A binder to this site on the exodeoxyribonuclease 7 small subunit faces mixed chemistry: helices that set carboxylates and arginines among small hydrophobic patches, beside a loop of serines, aspartate and proline. Burying those polar groups costs water that the binder must somehow replace.

Target: MPKPSQSSPPASSDPNADVAALGYEEARDELVTVVARLEAGAATLEESLALWERGEALATRCQEWLDGARERLSAVRDTAARTTDTTDDDEEIR

Starting antibody Fv: VH: QVQLVQSGAELKKPGSSVKVSCKASGYSFLSHTMNWVKQAPGQGLEWIGRILPAYELTHYNQDFKDKATLTVDKSTNTAYMELSSLRSEDTAVYYCARIDEPGLADWGQGTLVTVSS VL: DIQMTQSPSTLSASVGDRVTITCKASENNGNPVSWYQQKPGKAPKLLIYGTDELQTGVPSRFSGSGSGTDFTLTISSLQPDDFATYYCGQYEGYLFTFGQGTKVEVK

A model of the two together, with the target as the first chain:
């Protein structure tokens, strides 16, 4: 059976897909700029919508970095707890 | 129906400057980063920089930060790249493009800039 | 400051061949790779985004794969329309980097 050709739906566009490549400080610094521009109140409706959508993407990216940092800190704590976990009470609880 | 239509070919003398335009239609110009790309004759693609039109945020390849200046005109949905202090090695085709993911497949037709004495 | 190294630089092939082009990033930044096709006198055309997603209208004989620093574009059965130069590209932060290109030419 021949493979179905991939359909050609209307192009899906994510204007903020580039945000996925940003480090935490890059995303944070741009987010501060976006918020400042929105708070200044001079943007047109179209500009404000673009800023809001960009700000949401940047905030999500920041959150992804923070979640990753919490996971690394949890792993460090688990490793440290395991290396110092020699008390018999811990084994009984398990 | 995203279209990026660039200005015509330029013949320039060394030491001068040139401003290439890229008029966009068929999408939200303010929301999408515009990228610029150089291709010297017989050579590969070289990313120059980007501009996010909504608040004119620019980022440049280090090799081009003293050569290229990216701007936009929001009222005409047009991006511009200015090249300064032109030299023979600036002879190239220059493209504007939306190369962000996903669904970013839109390139201008290219603008040949020729620098000769 | 990612560098993208493609290999080979030039590849001679016949219609029907399986063609594999590789792209190696100098660092693993966890970001996907995109692939572009360019024919002489024309603008580049996006083929693959997100490392392995086909752009609309691209034939299914094209596929992408890879992770970390090593990425591959494969043409399962080369067609006459596929003789062209191919580029990979990747973002790092705000910066984008192309590979140096791979020319696929008639054997």
């Amino acid at each position: 059976m021949p493979k179905p050709s991939q359909s050609s739906p209307p192009a899906s566009s994510d204007p903020n897909a580039d945000v996925a490549a940003l480090g935490y400080e890059e995303a944070r610094d741009e987010l501060v700029t976006v918020v400042a521009r929105l708070e200044a109140g001079a943007a047109t409706l179209e500009e404000s919508l673009a800023l809001w959508e960009r700000g949401e993407a940047l905030a999500t990216r920041c959150q992804e970095w923070l979640d990753g940092a919490r996971e690394r800190l949890s792993a460090v704590r688990d490793t440290a707890a395991r290396t110092t976990d020699t008390t018999d009470d811990d084994e009984e609880i398990r | 129906q995203v279209q990026l239509v660039q200005s015509g070919a330029e013949l320039k003398k060394p030491g001068s400057s040139v401003k290439v335009s890229c008029k966009a239609s068929g999408y939200s110009f303010l929301s999408h980063t515009m990228n610029w790309v150089k291709q010297a004759p017989g050579q590969g693609l070289e990313w120059i920089g980007r501009i996010l039109p909504a608040y004119e945020l620019t980022h440049y390849n280090q090799d081009f930060k003293d050569k290229a200046t990216l701007t936009v005109d929001k009222s005409t949905n047009t991006a511009y790249m200015e090249l300064s202090s032109l030299r023979s090695e600036d002879t190239a085709v220059y493209y504007c493009a939306r190369i962000d993911e996903p669904g970013l497949a839109d390139w201008g037709q290219g603008t040949l800039v020729t620098v000769s004495s | 400051d990612i560098q993208m190294t493609q290999s080979p630089s030039t590849l001679s092939a016949s219609v029907g061949d399986r063609v594999t082009i590789t792209c190696k990033a100098s660092e693993n930044n966890g970001n996907p790779v995109s692939w572009y096709q360019q024919k002489p006198g024309k603008a580049p055309k996006l083929l693959i985004y997100g490392t392995d997603e086909l752009q609309t209208g691209v034939p299914s004989r094209f596929s992408g794969s890879g992770s970390g620093t090593d990425f591959t574009l494969t043409i399962s059965s080369l067609q006459p329309d596929d003789f062209a130069t191919y580029y990979c590209g990747q973002y790092e932060g705000y910066l984008f980097t192309f590979g140096q290109g791979t020319k696929v030419e008639v054997k």

The structures and outcomes here reflect how a prediction model sees the interface, and none is a laboratory measurement. Binder residues are marked HC (heavy chain) or LC (light chain), numbered sequentially along each chain; unmarked residues are the target's.

Round 1 makes HC p.Pro102Tyr in CDR-H3, where the proline grazes Ala17. Following this substitution, predicted binding is essentially unaltered. The tyrosine lies against Ala17 and Ala20, but covering two methyl groups apparently earns little, and it is not kept.

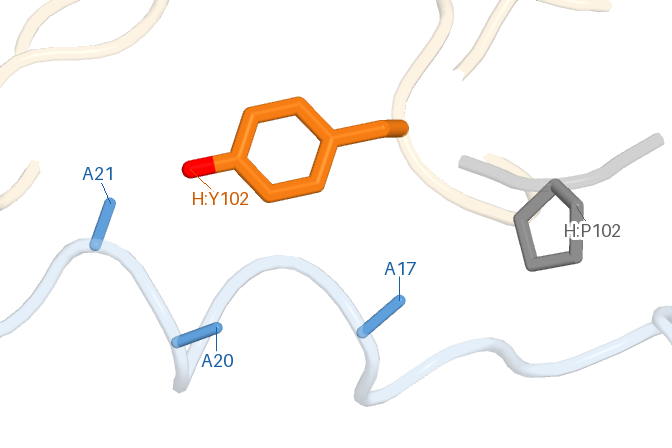
HC p.Pro102Tyr near Ala17, Ala20 and Ala21, with the old binder overlaid on the new pose (old side chain gray, new orange, target blue). Each close-up shows one of several predicted models, with close polar atoms joined by dashes; the text goes by what most predictions agree on, which may be fewer bonds.

Round 2 combines HC p.Leu104Val with LC p.Leu54Ser + p.Tyr94Ser. Neither leucine has a steady target contact, whereas LC Tyr94 rests on Leu22, Glu26 and Glu30 and hydrogen-bonds to Glu30 and the Glu26 backbone. With these substitutions, modelled binding comes out far weaker than for the parent sequence. No reliable pose emerges. Losing the tyrosine is the likeliest cause, though the leucines could matter structurally.

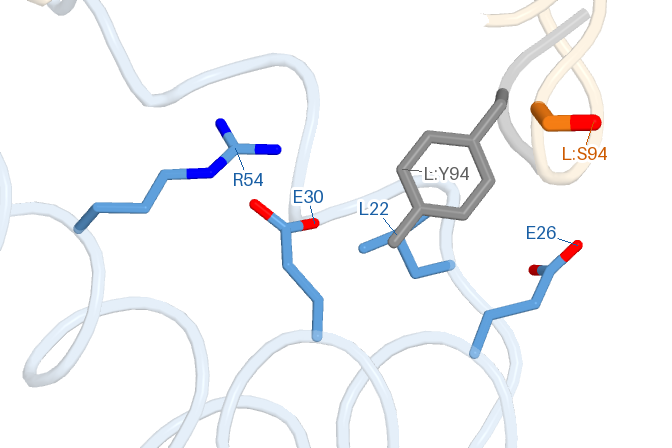
LC p.Tyr94Ser overlaid on the earlier pose, near Leu22, Glu26 and Glu30.

Round 3 tries HC p.Leu57Lys in CDR-H2, where the leucine leans on Glu30. Modelling suggests that the binder retains its affinity. The lysine settles on no partner despite the nearby acid, perhaps preferring solvent, and the leucine stays.

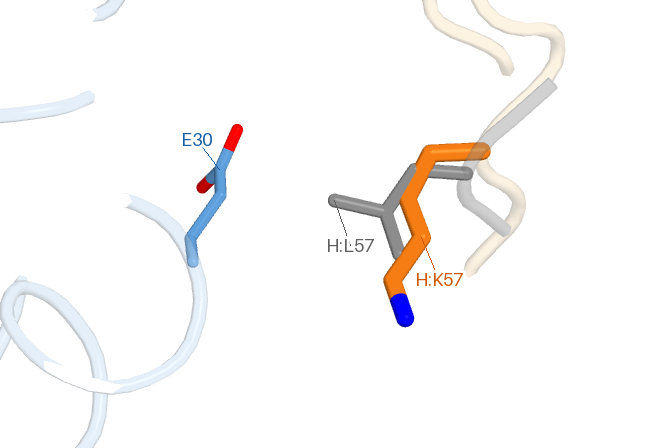
HC p.Leu57Lys beside Glu30.

Round 4 makes HC p.Tyr55Thr. This CDR-H2 tyrosine hydrogen-bonds to Glu30 and lies across Glu30, Thr33, Val34, Arg37 and Leu51. Following the substitution, predicted binding is enhanced, and the variant becomes the parent sequence. Those contacts give way to a hydrogen bond from the threonine's backbone to Arg37. Possibly the ring was crowding the helices, and a small polar residue lets the loop seat better.

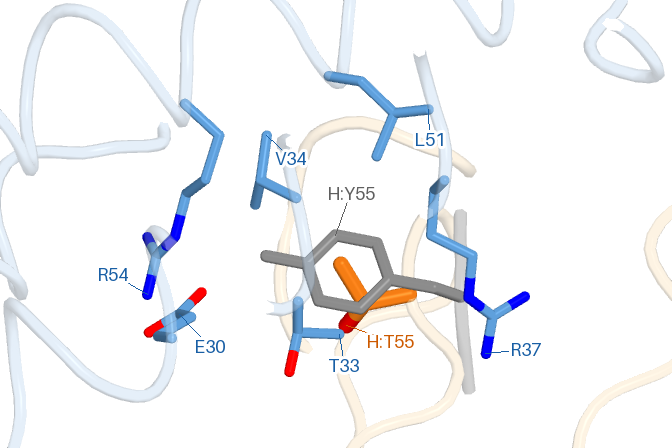
HC p.Tyr55Thr among Glu30, Thr33, Val34, Arg37 and Leu51.

Round 5 introduces HC p.Leu30Lys in CDR-H1, where the leucine sits against Glu46 and Glu47. With lysine, computed binding comes out weaker than for the parent sequence. It forms a salt bridge with Glu46 and still touches Glu47, but an exposed ion pair may not repay the cost of desolvating it.

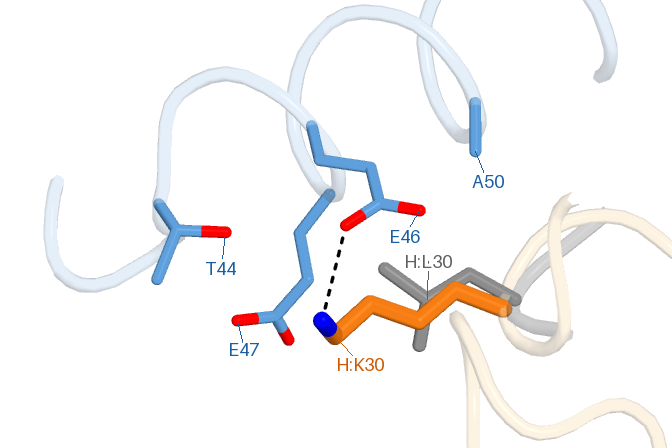
HC p.Leu30Lys near Glu46 and Glu47.

Round 6 tries HC p.Thr55Ile, replacing the residue whose backbone bonds to Arg37. Modelling suggests that the binder loses affinity. Isoleucine rests against Arg37 without the hydrogen bond; a larger, wholly nonpolar side chain probably suits this charged neighbour less.

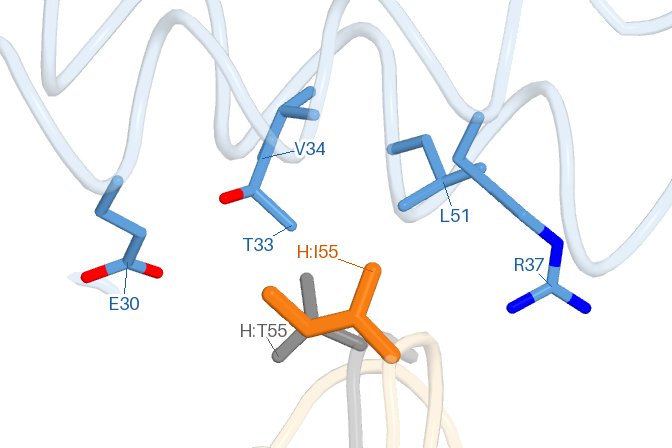
HC p.Thr55Ile near Thr33, Val34 and Arg37.

Round 7 makes HC p.Ser31Phe, where the serine touches Pro15. Following this substitution, predicted binding is reduced. The ring adds Leu49, Ala50 and Glu53 to that contact, while CDR-H3 loses contacts with Ser13 and Asp18. Its bulk may push the binder off the target's loop.

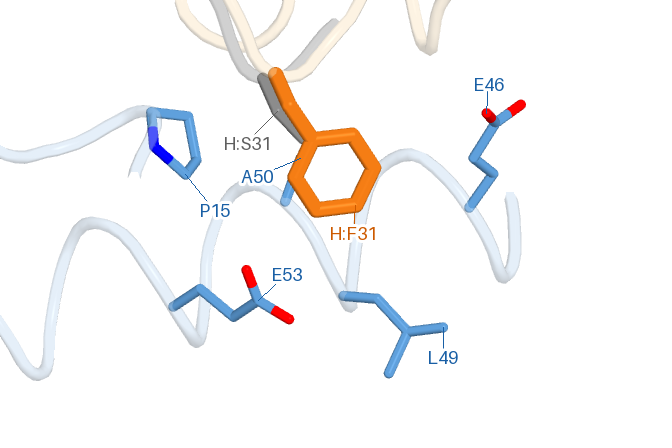
HC p.Ser31Phe among Pro15, Leu49, Ala50 and Glu53.

Round 8 pairs HC p.Ser31Ala + p.His32Tyr, both at residues resting on Pro15. With the pair, modelled binding comes out stronger than for the parent sequence, and both carry forward. Each still touches Pro15, and the tyrosine hydrogen-bonds to Ser13, although HC Glu101 loses a backbone bond to Asp14. The phenol's reach plausibly helps, but neither substitution is tested alone.

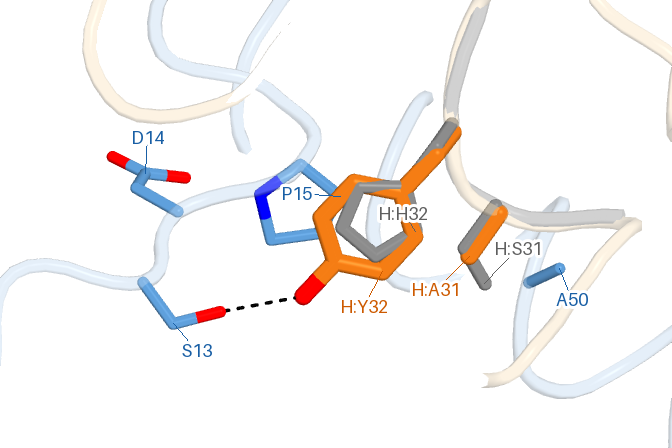
HC p.Ser31Ala + p.His32Tyr beside Ser13, Asp14 and Pro15.

Round 9 combines HC p.Thr33Ile + p.Thr55Asn with LC p.Asn31Leu. The old residues respectively graze Asp18, bond to Arg37 through the backbone, and touch Ala21. Modelling suggests that the binder retains its affinity, and the parent sequence stands. The isoleucine brushes Asp18 and Arg54, the asparagine trades Arg37 for Leu51, and the leucine stays on Ala21. All may be tolerated, or their effects may cancel.

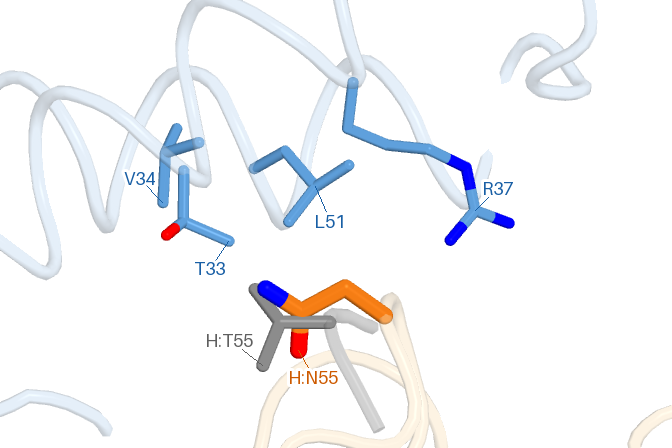
HC p.Thr55Asn near Arg37 and Leu51.

Round 10 makes HC p.Glu56Thr, at a CDR-H2 residue that only skims Arg37. Following this substitution, predicted binding is about the same. Threonine is equally peripheral, so the charge here seems to matter little, and the glutamate stays.

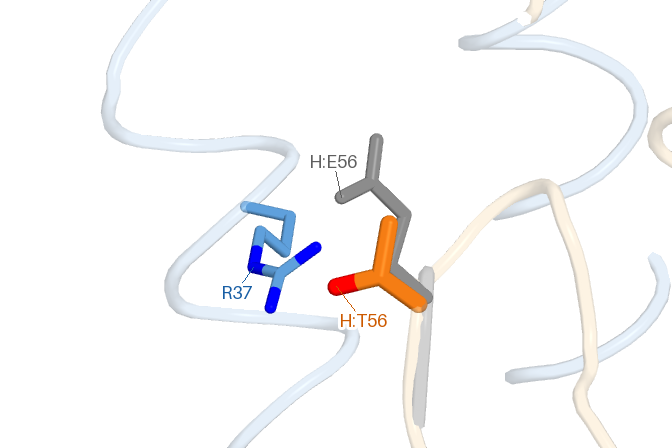
HC p.Glu56Thr beside Arg37.

Round 11 tries HC p.Ala31Pro + p.Thr33Asp, where the alanine touches Pro15 and the threonine grazes Asp18. With these substitutions, computed binding comes out far weaker than for the parent sequence. The proline keeps Pro15, but the aspartate puts negative charge beside Asp18, and hydrogen bonds to Ser13 and the Asp14 backbone disappear. Repulsion is a reasonable suspect.

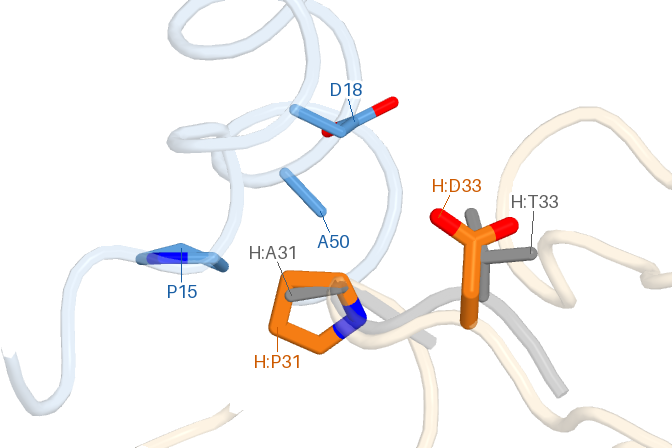
HC p.Ala31Pro + p.Thr33Asp near Pro15 and Asp18.

Round 12 combines HC p.Ala31Val + p.Tyr32Phe with LC p.Asn31Gly. Both HC residues touch Pro15, the tyrosine also bonds to Ser13, and the asparagine meets Ala21. Modelling suggests that the binder loses affinity. Valine adds a contact with Ala50, phenylalanine keeps Pro15 but has no hydroxyl for Ser13, and glycine lets go of Ala21. Any of the three could contribute.

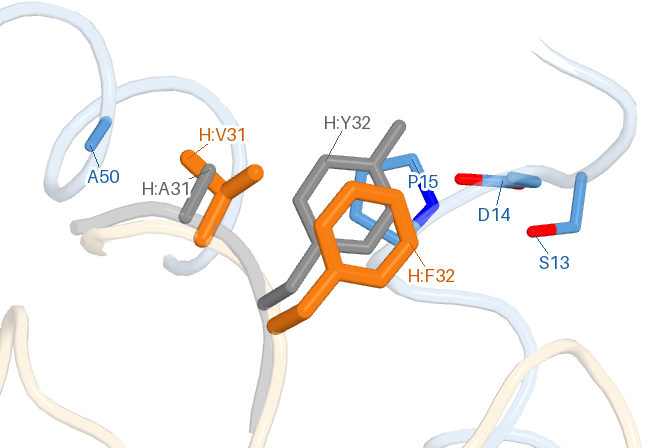
HC p.Ala31Val + p.Tyr32Phe near Ser13, Pro15 and Ala50.

Round 13 makes HC p.Ser28Asp + p.Leu30Val + p.Ala31Pro. The serine brushes Glu46, the leucine covers Glu46 and Glu47, and the alanine meets Pro15. Following these substitutions, predicted binding is essentially unaltered, and none is kept. The aspartate sits near the like-charged Glu46, valine holds only Glu47, and proline touches Pro15 and Ala50. Proline's tolerance here points further toward HC Asp33 as the problem in round 11.

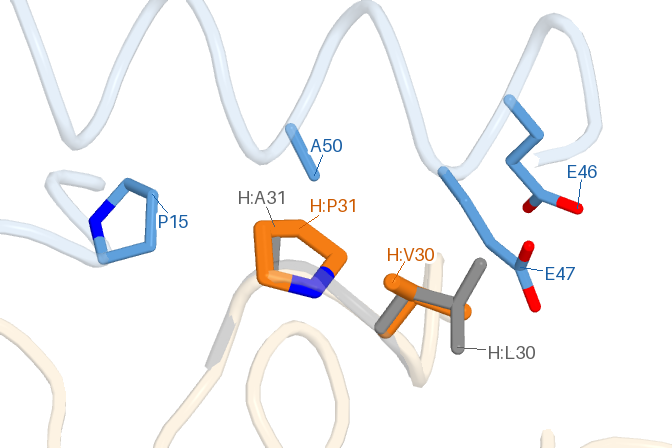
HC p.Leu30Val + p.Ala31Pro near Pro15, Glu46, Glu47 and Ala50.

Round 14 tries HC p.Ile99Leu + p.Glu101Asn + p.Pro102Gly in CDR-H3. The isoleucine lies on Asp18, the glutamate touches Ser12 close to the like-charged Asp14, and the proline meets Ala17. With this set, modelled binding comes out stronger than for the parent sequence, and all three carry forward. Leucine keeps Asp18 and glycine just brushes Ala17. Asparagine touches Ser13 and hydrogen-bonds to the Ser12 and Asp14 backbones, while HC Asp100 gains a bond to Ser13. Exchanging repulsion for hydrogen bonds probably helps, though the credit belongs to the set.

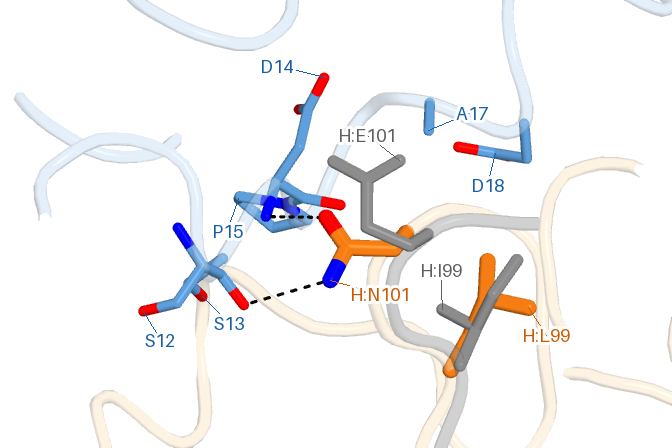
HC p.Ile99Leu + p.Glu101Asn along Ser12, Ser13, Asp14 and Asp18.

Round 15 combines HC p.Leu30Phe + p.Thr55Ile with LC p.Tyr94Ser. The leucine covers Glu46 and Glu47, the threonine's backbone bonds to Arg37, and the tyrosine spans Leu22, Glu26 and Glu30. Modelling suggests that the binder loses affinity. Phenylalanine keeps both glutamates, and isoleucine keeps the Arg37 bond this time while touching Thr33 and Val34. Serine bonds to Glu26 but gives up Leu22 and Glu30. The latter two substitutions both appeared in earlier predicted losses, so either may contribute.

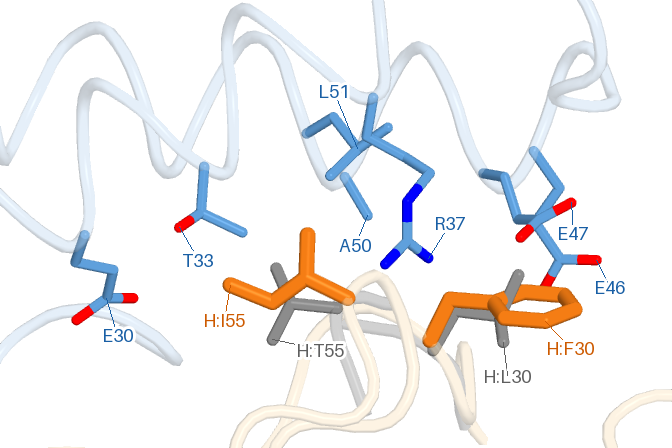
HC p.Leu30Phe + p.Thr55Ile near Thr33, Arg37, Glu46 and Glu47.

Round 16 combines HC p.Ser28Thr + p.Thr33Glu with LC p.Gly93Pro. The HC residues graze Glu46 and Asp18 respectively, and the glycine shares a backbone hydrogen bond with Ala21. Following these substitutions, predicted binding is sharply reduced. No dependable pose remains to inspect, but an acid near Asp18 and a proline lacking a backbone NH are both plausible causes.

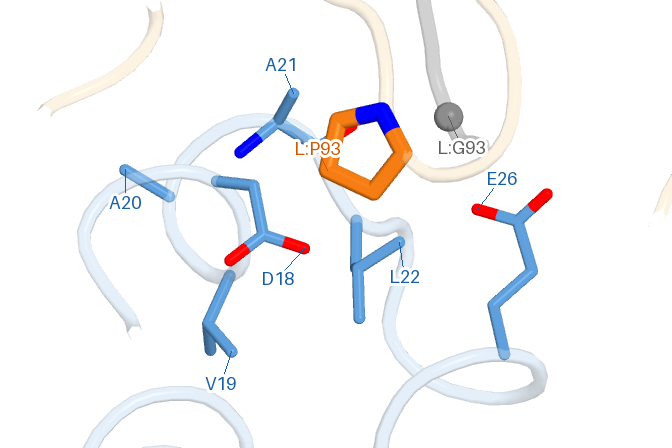
LC p.Gly93Pro overlaid on the earlier pose, near Ala21, Leu22 and Glu26.

Round 17 pairs HC p.Ala54Tyr with LC p.Gly93Ile. The alanine touches Leu51, and the glycine provides the backbone bond to Ala21. With the pair, computed binding comes out far weaker than for the parent sequence. Tyrosine contacts Leu51 and Arg54 and bonds to Arg37 through its backbone; isoleucine reaches Leu22 and Glu26 but loses the Ala21 bond. Crowding by the ring or strain from the β-branch could be responsible.

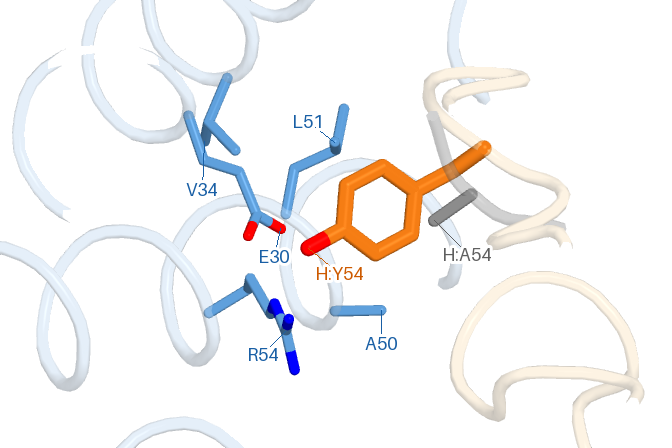
HC p.Ala54Tyr near Leu51 and Arg54.

Round 18 pairs HC p.Leu99Asn with LC p.Gly93Leu, at residues that respectively lie on Asp18 and bond to Ala21. Modelling suggests that the binder retains its affinity, and neither is kept. Asparagine only brushes Pro15 and Asp18, while the new leucine reaches Leu22 and Glu26 with the Ala21 bond intact. A side chain seems acceptable there if that bond survives.

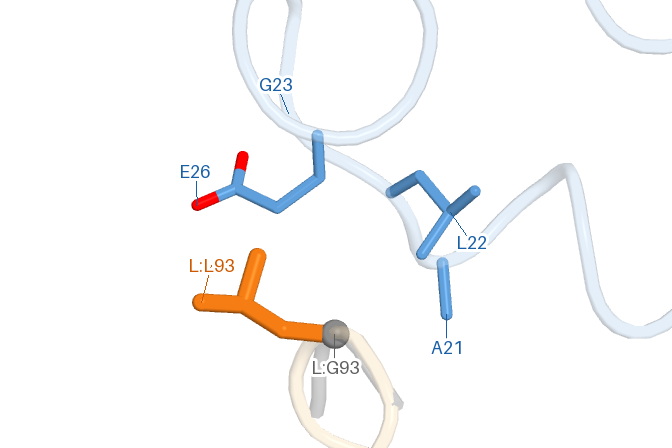
LC p.Gly93Leu near Ala21, Leu22 and Glu26.

The best design is that of round 14, carrying HC p.Ser31Ala + p.His32Tyr + p.Tyr55Thr + p.Ile99Leu + p.Glu101Asn + p.Pro102Gly. It has a confidently modelled interface and is predicted to bind far better than the start.

Final sequence: VH: QVQLVQSGAELKKPGSSVKVSCKASGYSFLAYTMNWVKQAPGQGLEWIGRILPATELTHYNQDFKDKATLTVDKSTNTAYMELSSLRSEDTAVYYCARLDNGGLADWGQGTLVTVSS VL: DIQMTQSPSTLSASVGDRVTITCKASENNGNPVSWYQQKPGKAPKLLIYGTDELQTGVPSRFSGSGSGTDFTLTISSLQPDDFATYYCGQYEGYLFTFGQGTKVEVK

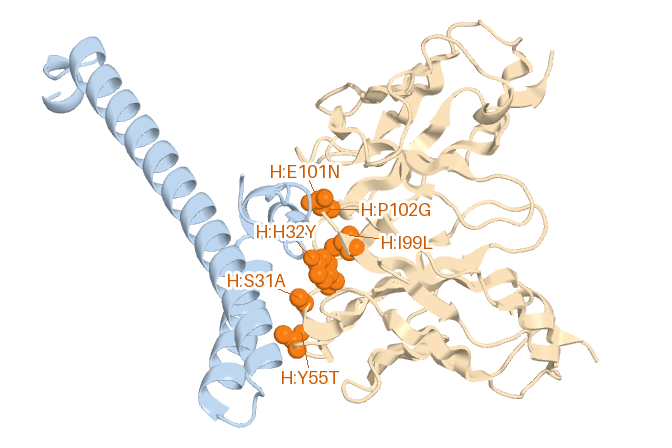
The final complex, with the target pale blue, the binder pale orange and the substituted side chains as orange spheres.

The predictions favor hydrogen-bonding partners for the target's Ser12 to Pro15 loop: tyrosine at HC 32 and neutral asparagine at HC 101, supported by HC Asp100. Against the helices they favor leucine at HC 30, compact residues at HC 31 and HC 54, and small, polar threonine at HC 55. They also favor keeping LC Tyr94 across Leu22, Glu26 and Glu30, and the backbone bond from LC 93 to Ala21. HC Arg50 and HC Lys74 form salt bridges with Asp18 and Glu47, though neither is varied.

The predictions argue against lysine at HC 30, phenylalanine at HC 31 and a large hydrophobe at HC 55. On evidence from combined substitutions, they also discourage acids at HC 33, a bulky ring at HC 54, and proline or isoleucine at LC 93. On this site, well-placed polar contacts appear to be worth more than added bulk.